Student: Here is the starting design, an 88-residue minibinder: MSVAERVRRAVEEEDEDEFARIVREVYRESGDLEDVLRVIVLYMLIGPDAEIPESVGEPFLKRDGKSLRELAGEYFREHLDEVERELR

Its target is a Knr4/Smi1-like domain-containing protein from Chromatium okenii: MGQRSFKVKASSFIQLQLSVNLPEDYKEFLDTTGYLCFDNISQEIYGYEQGFDIEKLPCVIAATKNNKEDYSLDPTEIVISHANYEDHIIILNTQTSYIFEISLDGYKKKLANSFSDWLSVMLARNEANN

A model of the two together, with the target as the first chain:
């Protein structure tokens, strides 16, 4: 009996669902890790694994679609985390690769030039709080 | 061999011309754009970068001022369960 299961890349799934072109470093994160939960700093990096409910966290599709209107996100912006401060969220601009913290009041601060740089900071923070 | 398995084979062999043939055969046999879009979505999900090969010939599939990529994305969002069943 042959099995016809197909391996779907998380990055392909997200790009098609959100109609975005992802930076290579975030694609690698999606395809190797999927999502990440940091216990020591109560933080998550949203992503996708096969079987996720795409309408719920920690799916990056849910995070992005649920916040698109309220934060007036551009089509190239996706929500990759919560900043754990009031209504602040963390977005990736998929066109520039920049990472921003933003709020409903229009606050906007660049946190990193790339997902990889931002991830390195988060990993270091998590380790420092172990 | 199912259409989905033919698509998988074309991806594995990096044979974009075979994929273009599959698309044209599906459209010739059914005349239904949605059948074509399902095949394209399958290719985009299992292929190298959610891209549609140039050899597919986008102009014959353009509808309502939307690109083939936009139409495929809409099809996938509207038919998630059906597409996932094809991948099992």
């Amino acid at each position: 009996m042959g099995q016809r299961s197909f391996k779907v890349k998380a990055s392909s799934f997200i790009q098609l669902q959100l109609s975005v072109n992802l930076p290579e470093d975030y694609k690698e994160f999606l395809d190797t890790t999927g999502y990440l939960c940091f216990d020591n700093i109560s933080q998550e990096i949203y992503g996708y694994e096969q079987g996720f409910d795409i309408e719920k966290l920690p799916c990056v599709i849910a995070a992005t679609k649920n916040n698109k209107e309220d934060y007036s996100l551009d089509p190239t912006e996706i929500v990759i985390s919560h900043a754990n401060y009031e209504d602040h969220i963390i977005i990736l601009n998929t066109q520039t690769s920049y990472i921003f913290e933003i709020s409903l009041d229009g606050y906007k601060k660049k946190l990193a030039n790339s997902f990889s740089d931002w991830l390195s900071v988060m990993l270091a923070r998590n380790e420092a709080n172990n | 061999m199912s259409v989905a398995e033919r698509v998988r084979r074309a991806v594995e062999e990096e044979d974009e011309d075979e994929f273009a043939r599959i698309v044209r055969e599906v459209y010739r046999e059914s005349g239904d754009l949605e059948d074509v879009l399902r095949v394209i979505v399958l290719y985009m999900l299992i292929g190298p970068d959610a891209e549609i090969p140039e050899s597919v010939g986008e102009p014959f599939l353009k509808r309502d001022g939307k690109s083939l990529r936009e139409l495929a994305g809409e099809y996938f969002r509207e038919h998630l369960d059906e597409v996932e069943r094809e991948l099992r």

How does the binder sit?

Tutor: Every structure and outcome here comes from computation, with no measurement behind it. The binder uses helices 1, 3 and 5. Its A4, R8, I46 and L87 gather around F6 in a target loop, and L87 also makes a backbone hydrogen bond there. Binder M44, L45, F76 and L80 cover a hydrophobic patch around F13 and L16 of a target helix. At the polar edge, binder R69 and R77 supply hydrogen bonds.

Student: With that as the reference, the first step is E5→R/R69→P. Binder E5 grazes target F6, and R69 hydrogen-bonds to target N21. What happens?

Tutor: The calculation strongly disfavors the pair and finds no reliable pose. Proline lacks the backbone NH a helix needs, so it may disrupt helix 5, though neither mutation is isolated.

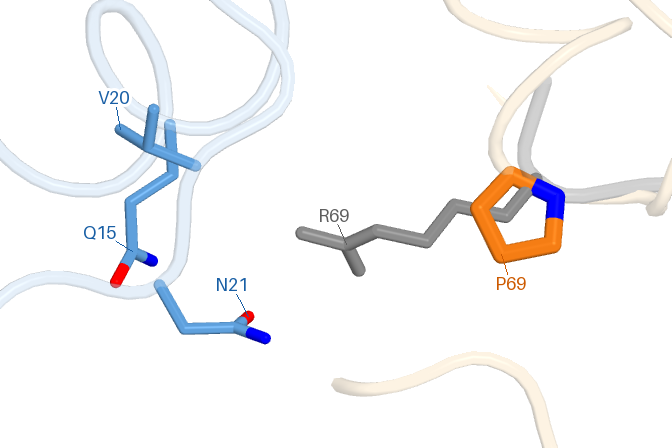
R69→P overlaid on the reference pose, with the old side chain gray, the new one orange, and target Q15, V20 and N21 blue. In every panel, a dashed line is a polar contact in that particular model; only those that persist from model to model count as bonds in the text.

Student: What about I46→V/L80→W? Binder I46 rests on target F6, and L80 on target F13 and I54.

Tutor: This is computed to be unfavorable, and the binder's placement becomes uncertain. Valine shortens the reach toward F6, while tryptophan may be too broad for the space by F13. Either could be responsible.

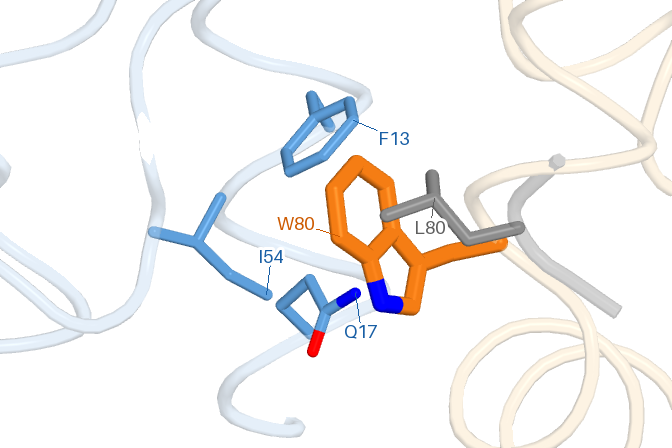
L80→W beside target F13, Q17 and I54.

Student: R8→Y changes a binder arginine that lies against target F6. How does it fare?

Tutor: It is favored by the calculation and becomes the reference. Y8 keeps the F6 contact, while binder I46 loses its packing there. An aromatic ring is plausibly a better neighbor for phenylalanine than a flexible, charged chain.

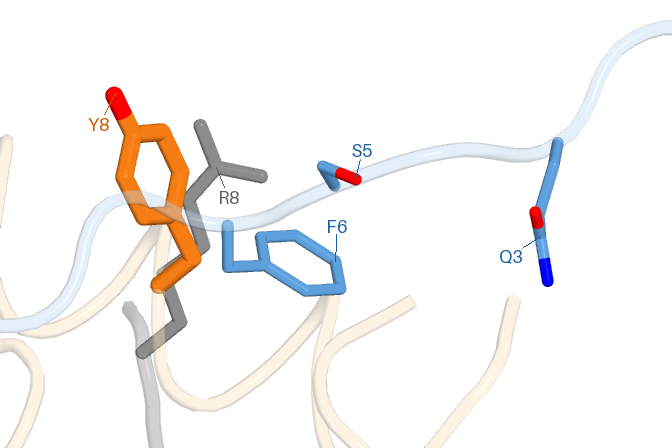
R8→Y beside target Q3, S5 and F6.

Student: Next is M44→D/R88→I. Binder M44 touches target L16 and has a backbone hydrogen bond to target S12. R88 only brushes target Q3, R4 and S5.

Tutor: The step is computed to be very unfavorable. Both positions keep their contacts, and although binder L87 leaves target V8, others appear, so contacts alone don't explain it. One possibility is the cost of stripping water from a charged aspartate beside L16.

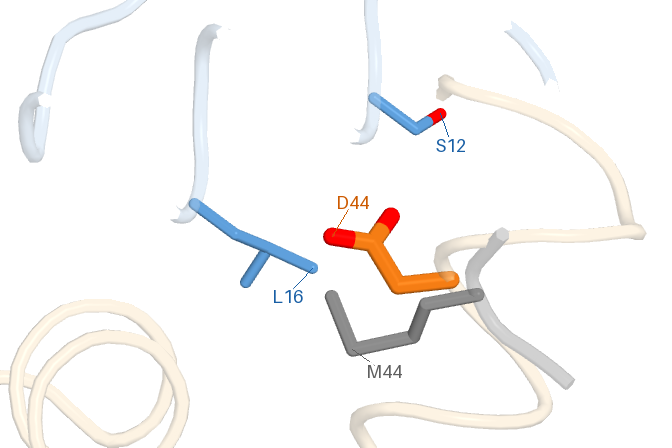
M44→D beside target S12 and L16.

Student: And F76→W/E86→Y? Binder F76 sits against target F13, L16 and Q17, while E86 hardly reaches target F6.

Tutor: That pair is heavily disfavored, with no dependable pose. The larger ring may not fit where phenylalanine meets the target helix, but the tyrosine could contribute too.

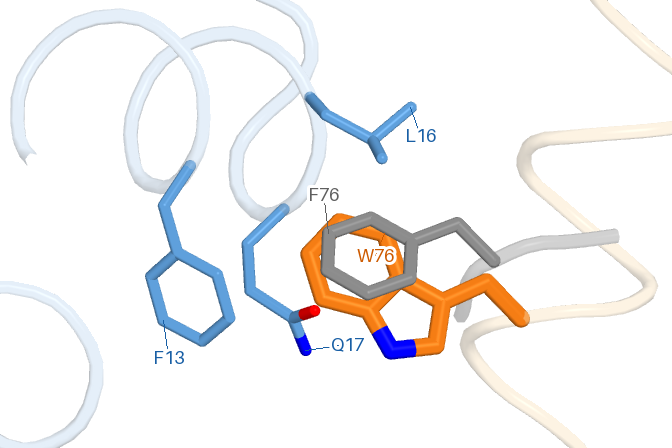
F76→W beside target F13, L16 and Q17.

Student: L87→K comes alone. The binder leucine contacts target F6 and V8 and pairs its backbone with that of F6.

Tutor: The calculation disfavors it by a wide margin and can no longer place the binder with confidence. Lysine could make the same backbone bond, so the likely trouble is trading a branched hydrophobic side chain for a charge beside nonpolar residues.

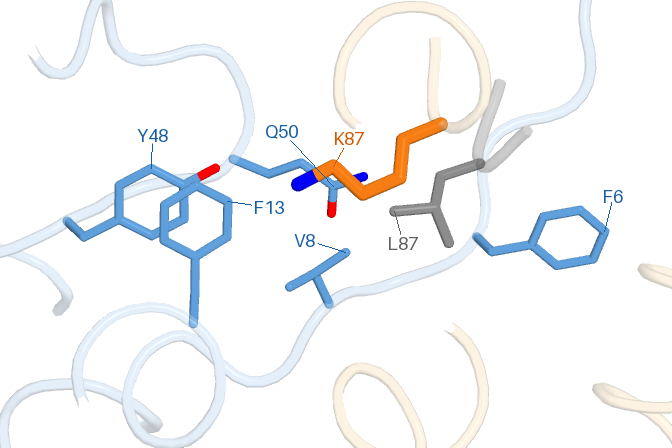
L87→K overlaid on the reference pose, with target F6, V8, F13, Y48 and Q50.

Student: How about G73→L/R77→H? Binder G73 just meets target L16. R77 hydrogen-bonds to that residue's backbone and lies along target Q17.

Tutor: Together they are computed to be highly unfavorable, and no clear pose emerges. Histidine may have the wrong geometry for that hydrogen bond, or leucine may crowd the gap that glycine leaves.

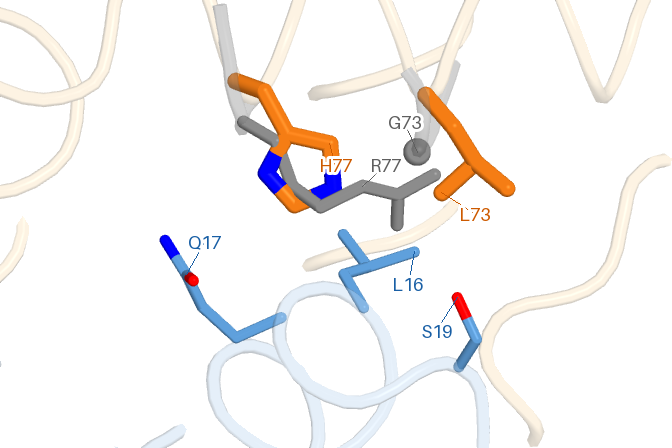
G73→L/R77→H beside target L16, Q17 and S19.

Student: Then A4→L/L45→V. Binder A4 touches target F6. L45 nestles among target V8, S12, F13 and L16, with a backbone bond to target K9.

Tutor: This is strongly disfavored. L4 still touches F6, but V45 keeps only the backbone bond, and binder L87 loses target V8. Valine seems too short to fill the site, and new contacts with target Q15 and V20 apparently don't compensate.

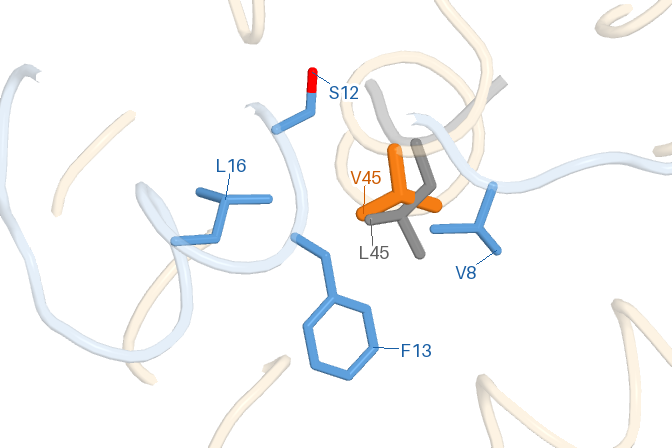
L45→V beside target V8, S12, F13 and L16.

Student: What does R77→E/R88→W do? Binder R77 bonds to the target's L16 backbone and touches its Q17, while R88 skims its Q3, R4 and S5.

Tutor: It is computed to be far less favorable than the reference, with no trustworthy pose. Glutamate cannot donate a hydrogen bond to a backbone carbonyl as arginine can. That is a plausible cause, though the bulky tryptophan isn't ruled out.

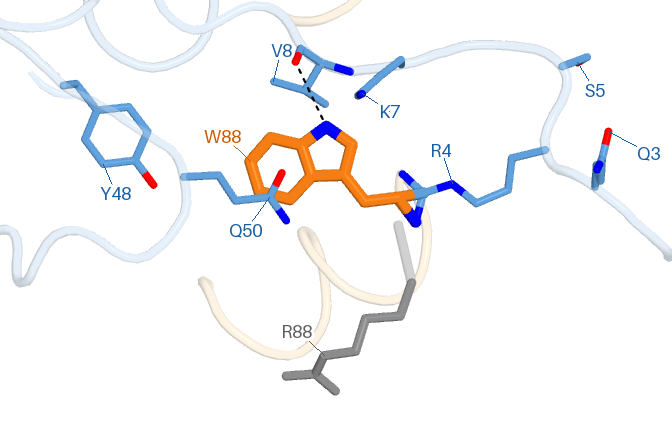
R88→W with target residues including Q3, R4 and S5.

Student: L45→Y returns to the binder leucine among target V8, S12, F13 and L16. How does a ring do there?

Tutor: The calculation sharply disfavors it, leaving the pose unresolved. Tyrosine is probably too large for this site, and its hydroxyl may be costly to bury.

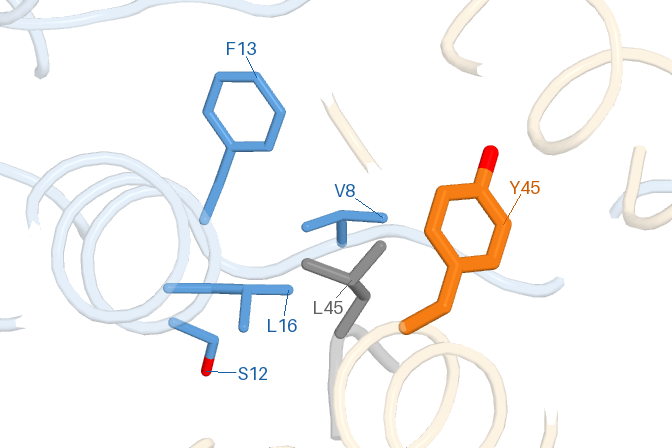
L45→Y beside target V8, S12, F13 and L16.

Student: Now E5→K/L45→F/E84→T/L87→Q. In the reference, binder E5 touches target R4, L45 fills that same site, E84 grazes target F13 and Y48, and L87 covers target F6 and V8.

Tutor: The set is computed to be very unfavorable, and no convincing pose remains. Phenylalanine may overfill the site, glutamine makes a hydrophobic position polar, and lysine could repel R4. Their effects can't be separated.

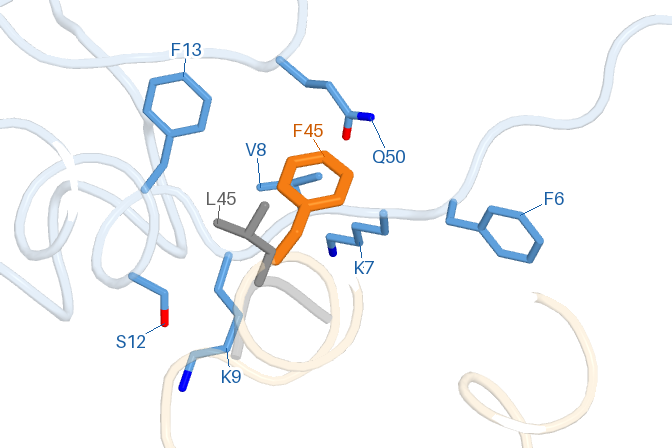
L45→F overlaid on the reference pose, with target residues including V8, S12 and F13.

Student: And F76→K/E84→L? Binder F76 lies on target F13, L16 and Q17, with E84 at the fringe of target F13 and Y48.

Tutor: The calculation disfavors this greatly, and the placement is unreliable. I suspect the charged lysine on a hydrophobic patch, though the leucine isn't tested separately.

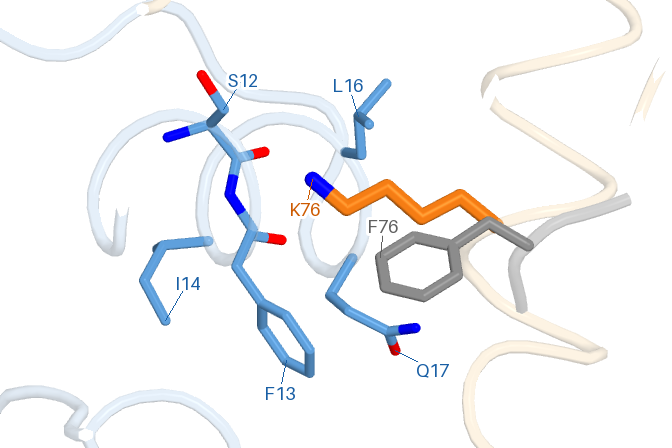
F76→K overlaid on the reference pose, with target residues including F13, L16 and Q17.

Student: Next comes I46→E/L80→M. Binder I46 now only brushes target F6 and K7, while L80 contacts target F13 and I54.

Tutor: It is strongly disfavored, with no settled pose. Methionine is a fairly conservative replacement, so the likelier problem is glutamate, whose charge may sit poorly near F6 or disturb the binder's own packing.

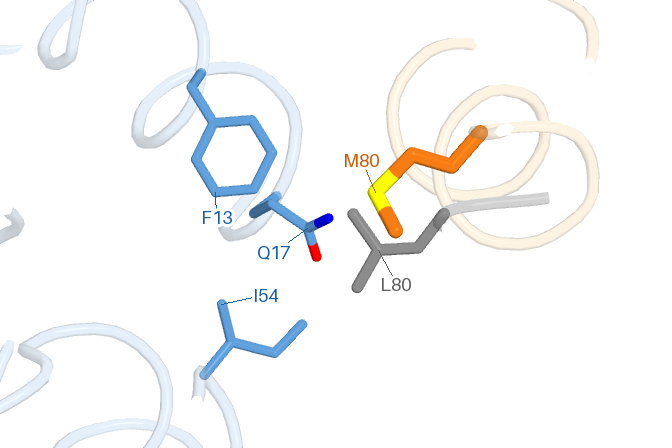
L80→M beside target F13, Q17 and I54.

Student: What about G73→A/E84→D? Binder G73 has only a glancing contact with target L16, as E84 does with target F13 and Y48.

Tutor: The pair is computed to be favorable, and both mutations join the reference. A73 still only grazes L16, and D84 has no lasting target contact, so the interface offers little explanation. Alanine may steady helix 5, since it suits helices better than glycine.

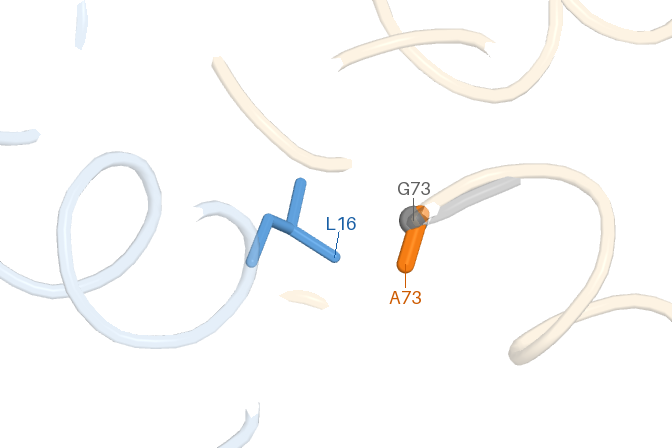
G73→A beside target L16.

Student: Then E5→W/L33→P/L80→M/D84→M. Binder E5 touches target R4 and F6, and L80 touches target F13 and I54. Neither L33 nor D84 consistently reaches the target.

Tutor: The calculation favors the set, making it the new reference. W5 and M80 keep their predecessors' partners, P33 stays off the interface, and M84 now reaches target V8 and F13. Binder D49 gains a salt bridge to target K27 but nears the like-charged target E24. Binder R69 bonds to target N21, while binder L45 and A50 lose their packing on target S12. The added hydrophobic cover from M84 may help, but no single mutation can take the credit. Since M80 is tolerated here, glutamate looks more suspect in I46→E/L80→M.

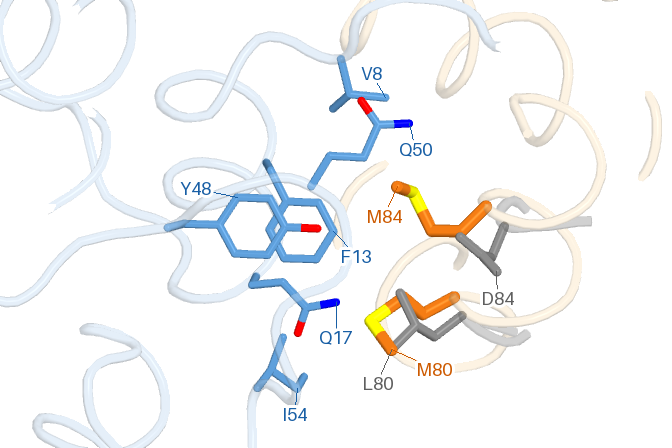
L80→M/D84→M with target residues including V8, F13 and I54.

Student: How does A10→L/R77→Q fare? Binder A10 has no stable target contact. R77 hydrogen-bonds to target S19 and the L16 backbone, and rests on target Q17.

Tutor: It is favored by the calculation, and both are carried forward. Q77 keeps those contacts and adds a bond to the Q17 backbone. Binder L45 regains target S12, I46 settles against target F6 and V8, and D49 leaves target E24 and K27. Glutamine's neutral amide may match this helix end well, though L10 could also help within the binder.

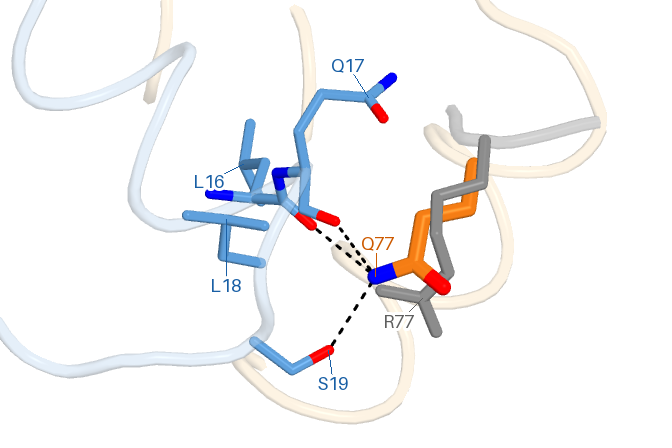
R77→Q beside target L16, Q17, L18 and S19.

Student: And L45→N/D49→L? Binder L45 sits among target V8, S12, F13 and L16, and D49 forms a salt bridge with target K9.

Tutor: This is computed to be strongly unfavorable, so the reference stands. N45 retains only V8 and the backbone bond to K9. L49 scarcely meets K9, and binder P48 loses its backbone bond to it. Losing both hydrophobic packing and a charge pair probably accounts for the result.

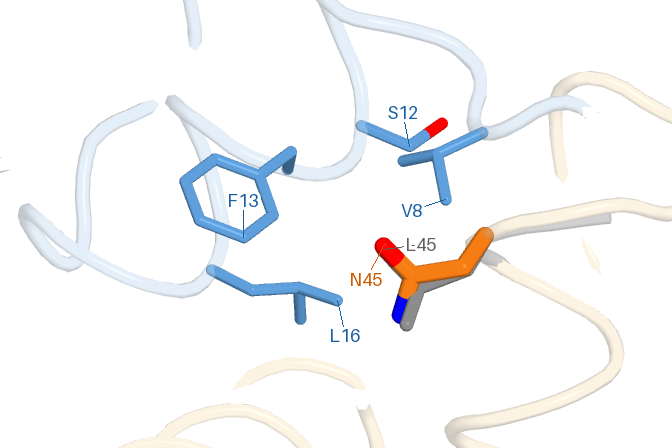
L45→N beside target V8, S12, F13 and L16.

Student: Which design is best overall?

Tutor: The one carrying E5→W/R8→Y/A10→L/L33→P/G73→A/R77→Q/L80→M/E84→M. The calculation greatly favors it over the start and predicts its interface confidently. Its sequence is: MSVAWRVYRLVEEEDEDEFARIVREVYRESGDPEDVLRVIVLYMLIGPDAEIPESVGEPFLKRDGKSLRELAAEYFQEHMDEVMRELR

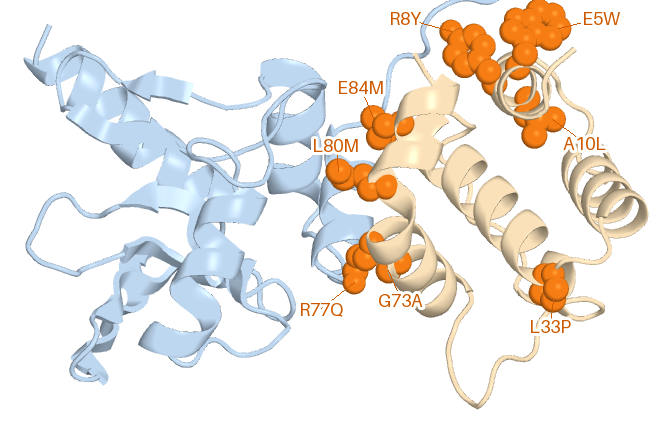
The whole final complex, with the target pale blue, the binder pale orange, and side chains that differ from the start as orange spheres.

Student: So what does this target want from a binder?

Tutor: The predictions favor closely fitted hydrophobic cover over target F6, V8, F13 and L16. On the binder, that means leucine at 45, where every smaller, aromatic or polar replacement belongs to a disfavored design, along with leucine at 87 and probably phenylalanine at 76. Tyrosine at 8 is favored on its own. Tryptophan at 5, a small alanine at 73 and flexible methionines at 80 and 84 have support only in combinations.

At the edges, the predictions favor a hydrogen-bond donor such as glutamine at binder position 77, facing the target's L16 and Q17 backbone, and an aspartate at 49 to pair with target K9. They argue against charge at binder position 87 and, less certainly because other mutations come along, against charge at 44, 46 or 76, tryptophan at 76 or 80, and proline at 69.